# A minibinder against a Blautia AraC family regulator

The binder covered a largely hydrophobic surface of helices and adjoining loops on its target, an AraC family transcriptional regulator from Blautia. All structures and binding outcomes here came from computation, and none from experiment.

Target sequence, possibly a single domain: MLGAIPGGLDIEKTYQLIDLYVQECERMQTIESVKSLQYAMIQDFCRRTGDIRIPEGISSEVYSCMNYIRGHINEPINIEDVAKQIHRSSSYTMKCFKDELGINMGAYITRCKLEEAKSLLTYSDKSLAEIADYLCFSSQSYFQNVFKKKYNVTPMQYRKQTQHLQNTQ

Starting binder, 85 residues: ELTEEEERELMRELLRDMVRQAERNLEMLVEYAEEFRRRRRDDDDDDDERFMLLLVRAMMYGTAAEFMYYVDAYAAIERRHRRRR

Predicted complex (target, then binder):
Amino acid sequence: MLGAIPGGLDIEKTYQLIDLYVQECERMQTIESVKSLQYAMIQDFCRRTGDIRIPEGISSEVYSCMNYIRGHINEPINIEDVAKQIHRSSSYTMKCFKDELGINMGAYITRCKLEEAKSLLTYSDKSLAEIADYLCFSSQSYFQNVFKKKYNVTPMQYRKQTQHLQNTQ
Amino acid sequence: ELTEEEERELMRELLRDMVRQAERNLEMLVEYAEEFRRRRRDDDDDDDERFMLLLVRAMMYGTAAEFMYYVDAYAAIERRHRRRR
């Protein structure tokens, strides 16, 4: 299932939003403040376009962790690597992540991998074994189990459904 | 001629690519700035810090311009599908 949000983009307010971020950027005197402002601008834009669901109030630290995870789903990810991105302990990072997102980091990592798996099932001819390997699941069986638990269909069923819809008028 | 659904899917793919690129650019620049800061021995390199600040600002302006482009494209598509022709 795609994460698209129905309804139109408020074009005029979105132009105004982006312009306000640019104006505020010119007032920033430190690299850290511009960094934080840019994260805020990206989050705001994504919420208005409806493509990415990011809860309000996500700190720049947790957002950095989310971006790191999404950019590395085809590699082994451990909590220590994610915590290094924000220069915090693993315990601190896990707590902030859970407190702000409401799910633990491991669950988020699995969620990101499964979302990419949906795209690979729809738009590629990769086998289930190739997908599990590409996304660094421990086994094809594990991949199939977590996929079915999340989406209530097997990966093969999902592929048939989405490729069937593409082939019918 | 693309259907409305096909155009919406293309716009979704464009948005995803733009956001991912903006996020990667920001991560890269943050990492670069932190490495740069670690290598400073003292405050004698104020010109280098100002240069890094300008570079980070330029990155944000570039991202804002890409978002404006997306909004322009969205508006053009919406106008086409709201009009009879």

The binder's second helix lay across the target from Ile31 to Ile11, while its first helix ran alongside, past target Lys35, Ile42 and Cys46. Each trial mutated the binder and was compared with the reference, the best design up to that point.

## The hydrophobic face and its edges

In trial 1, p.Val19Asp, p.Glu27Gln and p.Ala64Ser were predicted to be very harmful to binding, and no reliable complex emerged. Binder Val19 had rested on target Cys46 and Ala64 on target Met41, while Glu27 only grazed the surface. Placing polar groups at two nonpolar contacts was a plausible cause, though no mutation was tested alone.

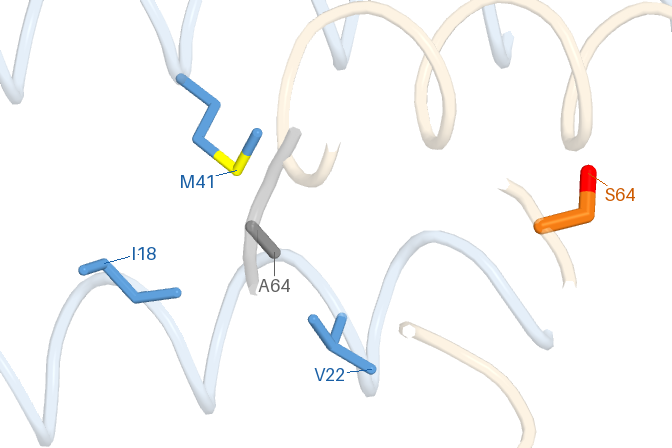
The p.Ala64Ser variant overlaid on the earlier pose near target Ile18, Val22 and Met41, with the old side chain gray, the new one orange and target residues blue. In every panel, a dashed line is a polar contact in that particular model; the description keeps to bonds found in a majority of the models.

When trial 2 applied p.Arg12Tyr and p.Leu26Phe, predicted binding weakened sharply, leaving the binder's placement uncertain. Binder Arg12 had hardly reached target Asp51, but Leu26 had fitted against target Lys35, Gln38 and Tyr39. A rigid ring may have suited that space poorly, although the tyrosine could also have contributed.

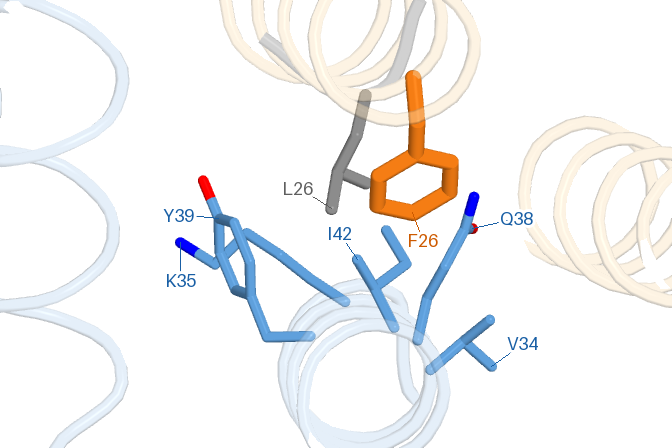
The p.Leu26Phe variant overlaid on the earlier pose, with target Lys35, Gln38 and Tyr39.

Trial 3 carried p.Phe67Thr alone, and predicted affinity fell far below the reference, with no dependable binding mode. Binder Phe67 had spanned target Ile18, Met41, Ile42 and Phe45. Small, polar threonine probably could not fill this hydrophobic pocket.

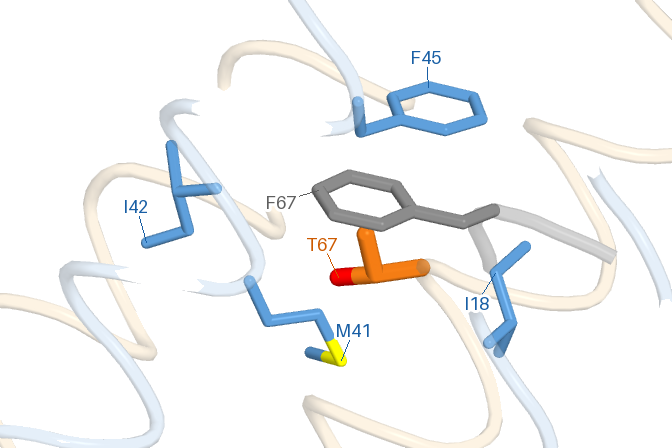
The p.Phe67Thr variant overlaid on the earlier pose, with target Ile18, Met41, Ile42 and Phe45.

Trial 4 combined p.Glu27Lys, p.Arg57His and p.Tyr61Met, and the computed verdict was a large loss, without a settled complex. Binder Arg57 had lain against target Cys25 and hydrogen-bonded to the backbone of target Met28, which a shorter histidine might not reach. Binder Tyr61 had covered target Val22, Cys25 and Glu26. Losing that ring, or reversing the charge at position 27, could also have mattered.

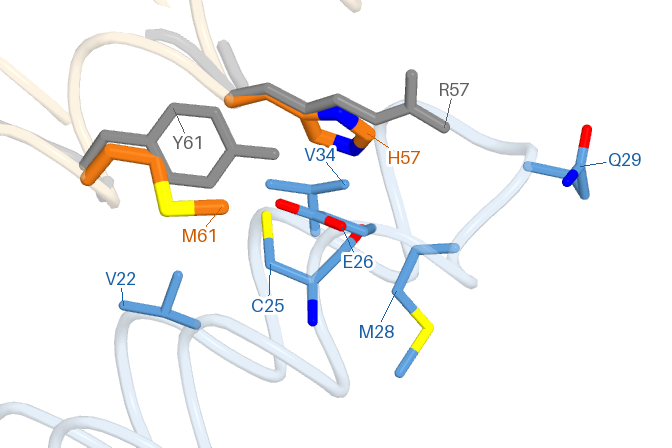
The p.Arg57His and p.Tyr61Met variant overlaid on the earlier pose, with target Val22, Cys25, Glu26 and Met28.

## Around target Gln38 and Ile18

Following p.Leu26Met in trial 5, the binder was expected to bind more tightly, and this became the reference. Methionine kept the contacts with target Lys35 and Gln38 but left Tyr39. Nearby, binder Val19 gained target Ile42, Val30 gained target Ile31, and the Ala22 backbone formed a hydrogen bond with target Gln38. Binder Leu15, Glu23 and Tyr74 gave up some peripheral interactions. The flexible, unbranched side chain may have let the first helix settle more favorably.

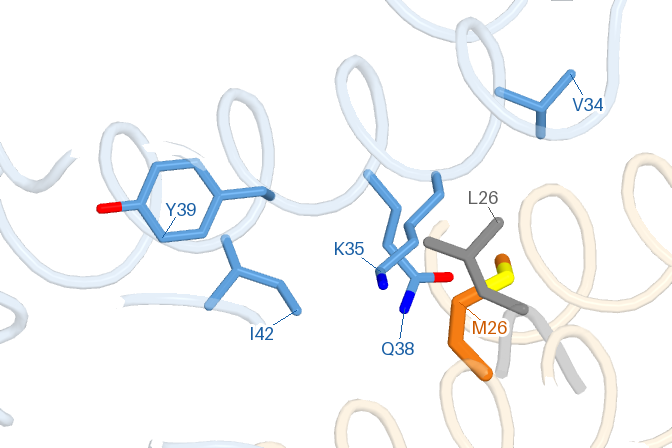
The p.Leu26Met mutation beside target Lys35, Gln38 and Tyr39.

In trial 6, p.Ala33Leu, p.Phe67His and p.Ala75Lys proved severely harmful to predicted binding, and the binder could not be placed reliably. Binder Ala33 had only brushed target Ile31, and Ala75 had sat against target Ile11. Given trial 3, the likeliest problem was polar histidine in the pocket that Phe67 had filled, though the mutations were not separated.

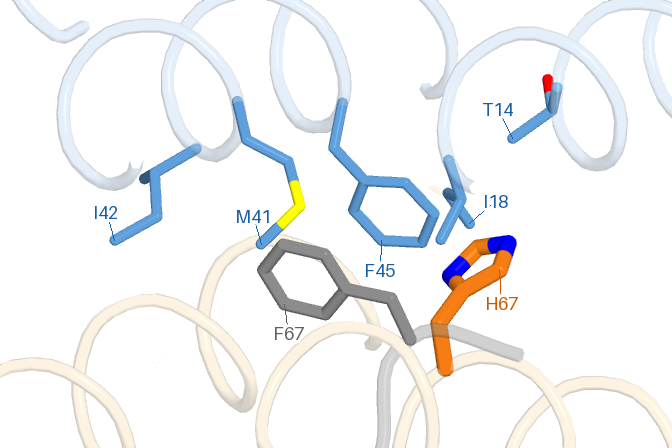
The p.Phe67His variant overlaid on the earlier pose, with target Ile18, Met41, Ile42 and Phe45.

With p.Ala22Leu applied in trial 7, the modelled association weakened greatly and lost its defined geometry. Binder Ala22 had been close enough to target Gln38 for a backbone hydrogen bond. Leucine probably needed more room than this close approach allowed.

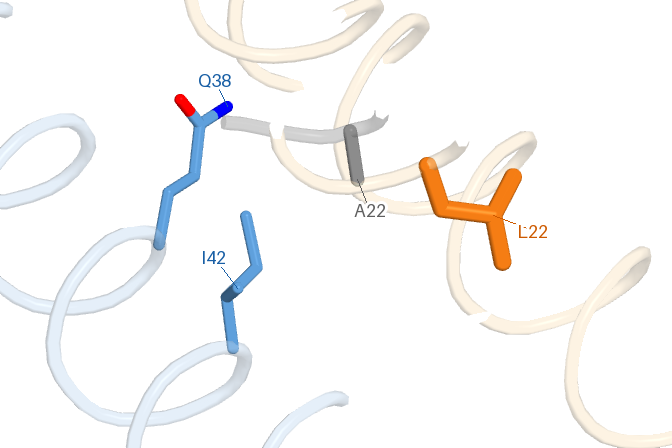
The p.Ala22Leu mutation beside target Gln38 and Ile42.

Trial 8 introduced p.Met68Arg and p.Ala75Ser, and predicted affinity increased relative to the reference. Both were carried forward. Binder Arg68 lay against target Tyr15 and Ile18, as methionine had, and added a salt bridge to target Asp19. Ser75 kept alanine's contact with target Ile11. Arginine's nonpolar stem and charged tip seemed well matched to this edge of the hydrophobic face, although its contribution was not isolated.

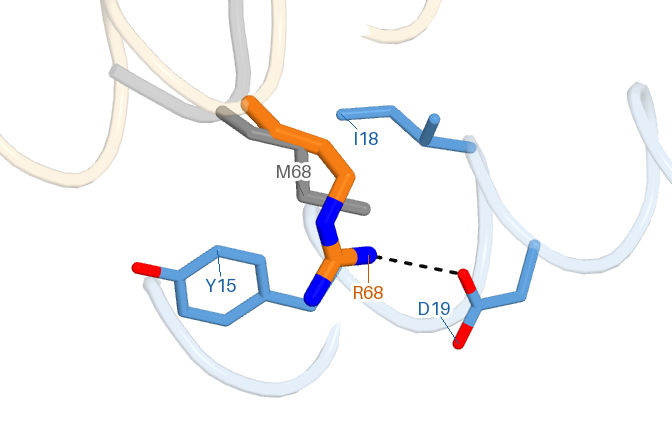
The p.Met68Arg mutation beside target Tyr15, Ile18 and Asp19.

## The target loop from Met28 to Thr30

For p.Leu53Ile and p.Tyr61Ser in trial 9, the computed verdict was a heavy loss. Binder Ile53 still met target Gln29 and Thr30 but lost Ile31. Ser61 only skimmed target Val22, whereas tyrosine had covered both Val22 and Cys25. A salt bridge that the reference had between binder Glu27 and target Lys35 also disappeared. Thinner packing at either mutated site could have explained the decline.

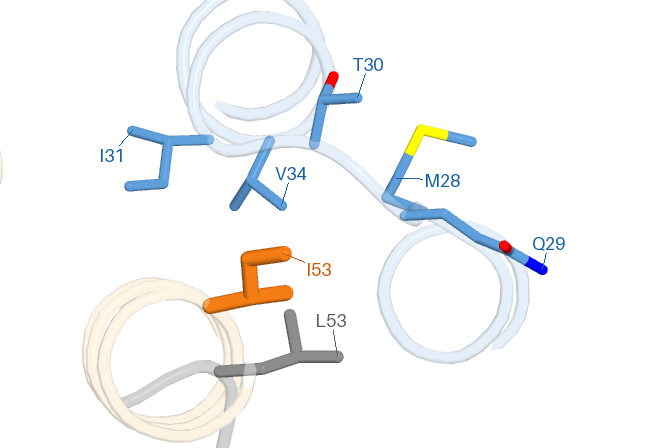
The p.Leu53Ile mutation beside target Gln29, Thr30 and Ile31.

After p.Arg57Glu in trial 10, the binder was expected to bind far less tightly, and no credible complex was found. Binder Arg57 had donated a hydrogen bond to the backbone of target Met28. Glutamate could not ordinarily do so, and its negative charge probably sat badly among backbone carbonyls near target Glu26.

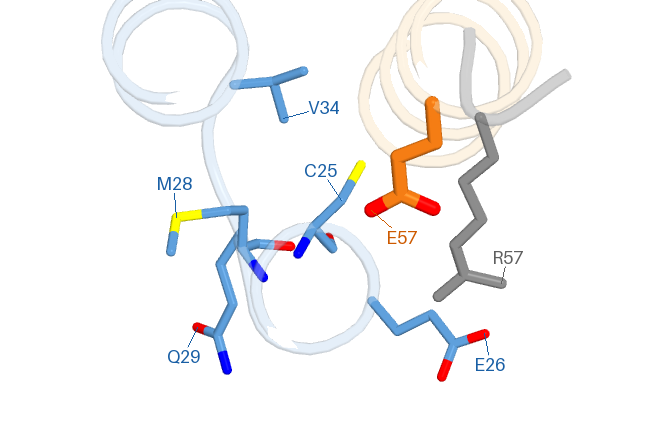
The p.Arg57Glu mutation beside target Cys25, Glu26 and Met28.

In trial 11, p.Arg8Gln, p.Glu23His and p.Leu53Phe were predicted to harm binding badly, leaving the pose unresolved. Binder Arg8 had made no lasting contact, Glu23 had formed a salt bridge with target Arg70, and Leu53 had nestled against target Gln29, Thr30 and Ile31. The loss of the charge pair and the added bulk at the loop were both possible causes.

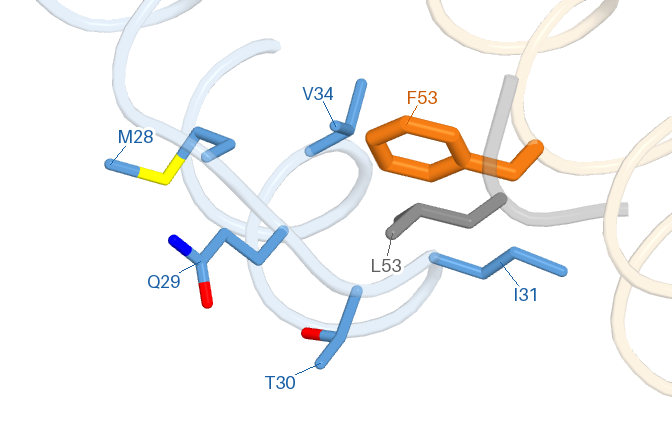
The p.Leu53Phe mutation beside target Gln29, Thr30 and Ile31.

## Around target Met41 and Phe45

When p.Phe67Tyr was applied alone in trial 12, predicted binding weakened drastically, with no trustworthy placement. Tyrosine added only a hydroxyl to the ring that had sat among target Ile18, Met41, Ile42 and Phe45. Together with the threonine and histidine variants, this suggested a snug pocket with little tolerance for polar atoms.

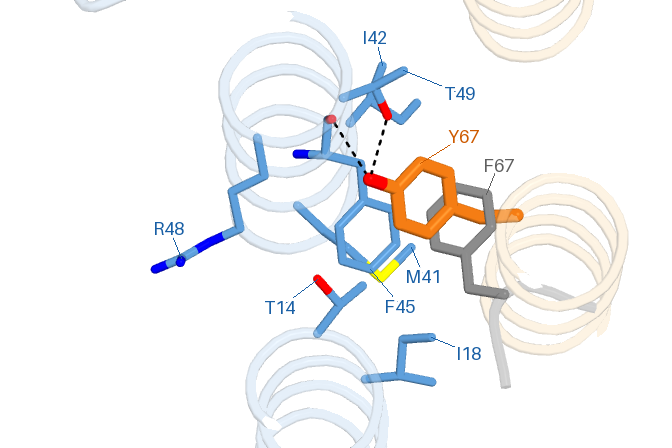
The p.Phe67Tyr mutation among target Ile18, Met41, Ile42 and Phe45.

Trial 13 paired p.Arg16Asp with p.Met60Val, and predicted affinity roughly matched the reference, so neither was kept. Binder Asp16 turned a like-charge encounter with target Arg53 into a salt bridge. Binder Met60 had reached target Tyr21, Cys25, Val34, Leu37, Gln38 and Met41, but valine retained only Cys25. Binder Glu27 also lost its bridge to target Lys35, and Thr63 its packing against target Gln38. Better electrostatics may have offset poorer packing, or both changes may have mattered little.

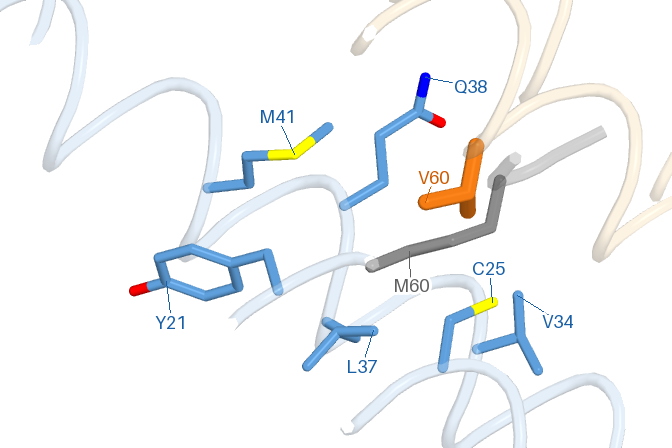
The p.Met60Val mutation among target Tyr21, Cys25, Leu37 and Met41.

Trial 14 brought together p.Glu6Ile, p.Glu27Lys and p.Phe67Tyr, and the computed verdict was a large loss with no well-defined complex. Binder Glu6 had touched target Leu165, and Glu27 had paired with target Lys35, which a lysine would tend to repel. Since p.Phe67Tyr had been enough to cause such a result alone, little could be learned about the other two.

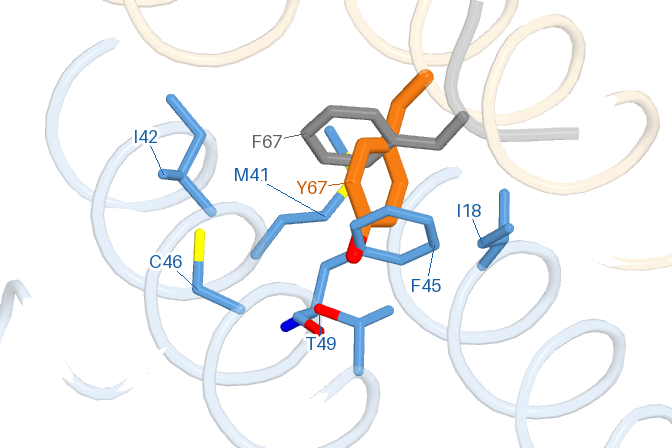
The p.Phe67Tyr variant overlaid on the earlier pose, with target Ile18, Met41, Ile42 and Phe45.

Following p.Glu49Leu and p.Val71Tyr in trial 15, the binder was expected to bind much less tightly, and its position became uncertain. Binder Glu49 had scarcely met target Ile31, whereas Val71 had been surrounded by target Ile11, Thr14, Tyr15 and Phe45. Crowding by the larger tyrosine was the more likely explanation, though it was not tested separately.

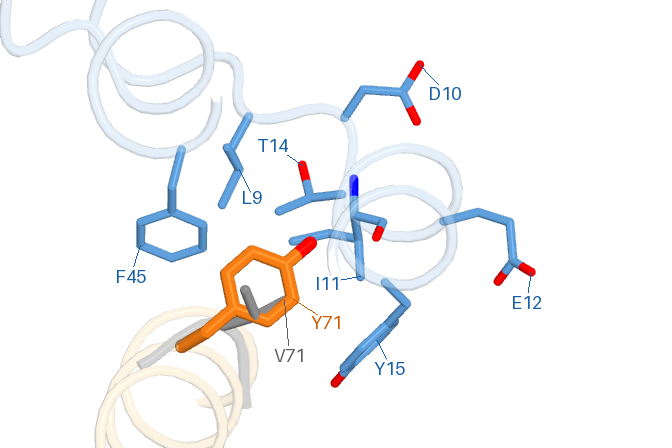
The p.Val71Tyr variant overlaid on the earlier pose, with target Ile11, Thr14, Tyr15 and Phe45.

## The target stretch from Cys25 to Val34

In trial 16, p.Arg8Tyr, p.Ala33Leu and p.Arg57Lys were predicted to benefit binding, and all were carried forward. Binder Tyr8 made no lasting contact, and Leu33 only brushed target Ile31, as alanine had. Lys57 kept arginine's hydrogen bond to the target Met28 backbone, added bonds to the backbones of Cys25 and Glu26, and lay against Cys25, Met28 and Val34. Its compact positive tip probably suited the carbonyls at this helix end. That made lysine the likeliest contributor, although no variant isolated it.

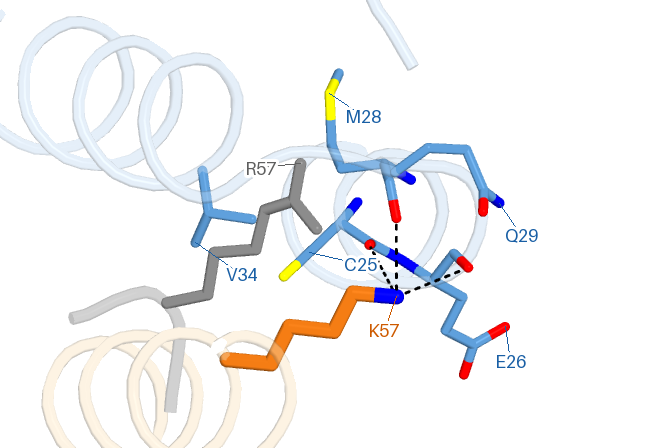
The p.Arg57Lys mutation beside target Cys25, Glu26, Met28 and Val34.

With p.Leu53Tyr applied in trial 17, predicted binding weakened, and the reference stood. Binder Tyr53 touched target Gln29, Thr30 and Ile31 just as leucine had, while distant binder Tyr70 lost its contact with target Thr49. The local contacts did not explain the decline.

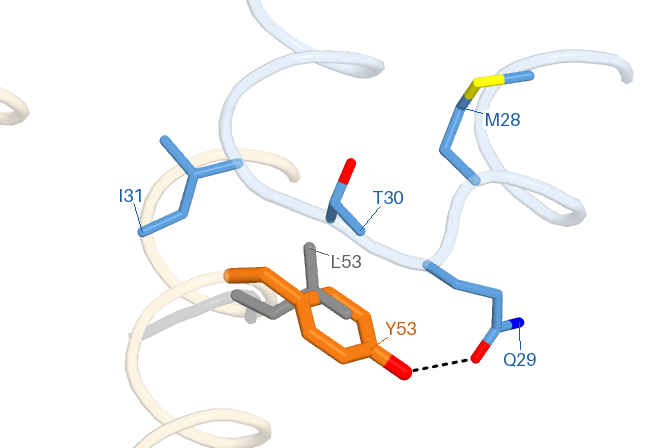
The p.Leu53Tyr mutation beside target Gln29, Thr30 and Ile31, with the old binder overlaid on the new pose.

## What the predictions favored

The best design came from trial 16 and carried p.Arg8Tyr, p.Leu26Met, p.Ala33Leu, p.Arg57Lys, p.Met68Arg and p.Ala75Ser. It was predicted to bind far better than the starting design, with a confidently modelled interface.

Final binder: ELTEEEEYELMRELLRDMVRQAERNMEMLVEYLEEFRRRRRDDDDDDDERFMLLLVKAMMYGTAAEFRYYVDAYSAIERRHRRRR

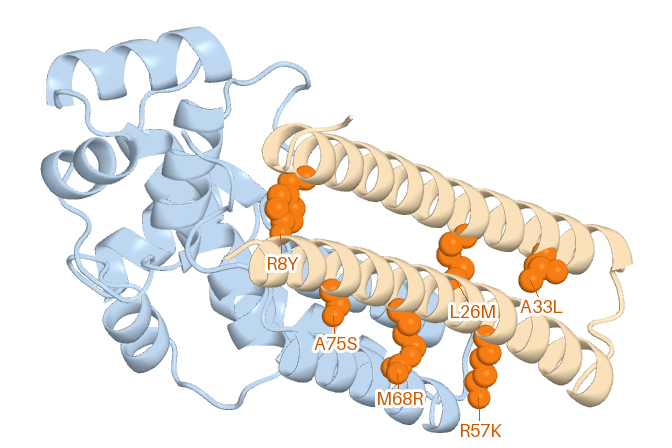
The whole final complex, with the target pale blue, the binder pale orange and side chains that differ from the start as orange spheres.

The predictions favored a closely fitted hydrophobic core on the binder's second helix. Phe67 was its clearest requirement, filling the pocket at target Ile18, Met41, Ile42 and Phe45. Binder Val71, Ala64, Tyr61 and Leu53 completed the packing, and every variant replacing one of them fared worse, though only position 53 was tested alone. Met60 made broad contacts, but its necessity remained unclear.

At the edges, the predictions favored long, positive side chains: binder Lys57 for the target backbone at Cys25, Glu26 and Met28, and Arg68 for target Tyr15, Ile18 and Asp19. On the first helix, they favored small Ala22 and flexible Met26 beside target Gln38.

The changes to avoid, on these predictions, were polar groups at binder position 67, a negative charge at 57, extra bulk at 22 and tyrosine at 53. Combined trials also cautioned against a large ring at 26 or 71, polar residues at 19 or 64, and a small side chain at 61.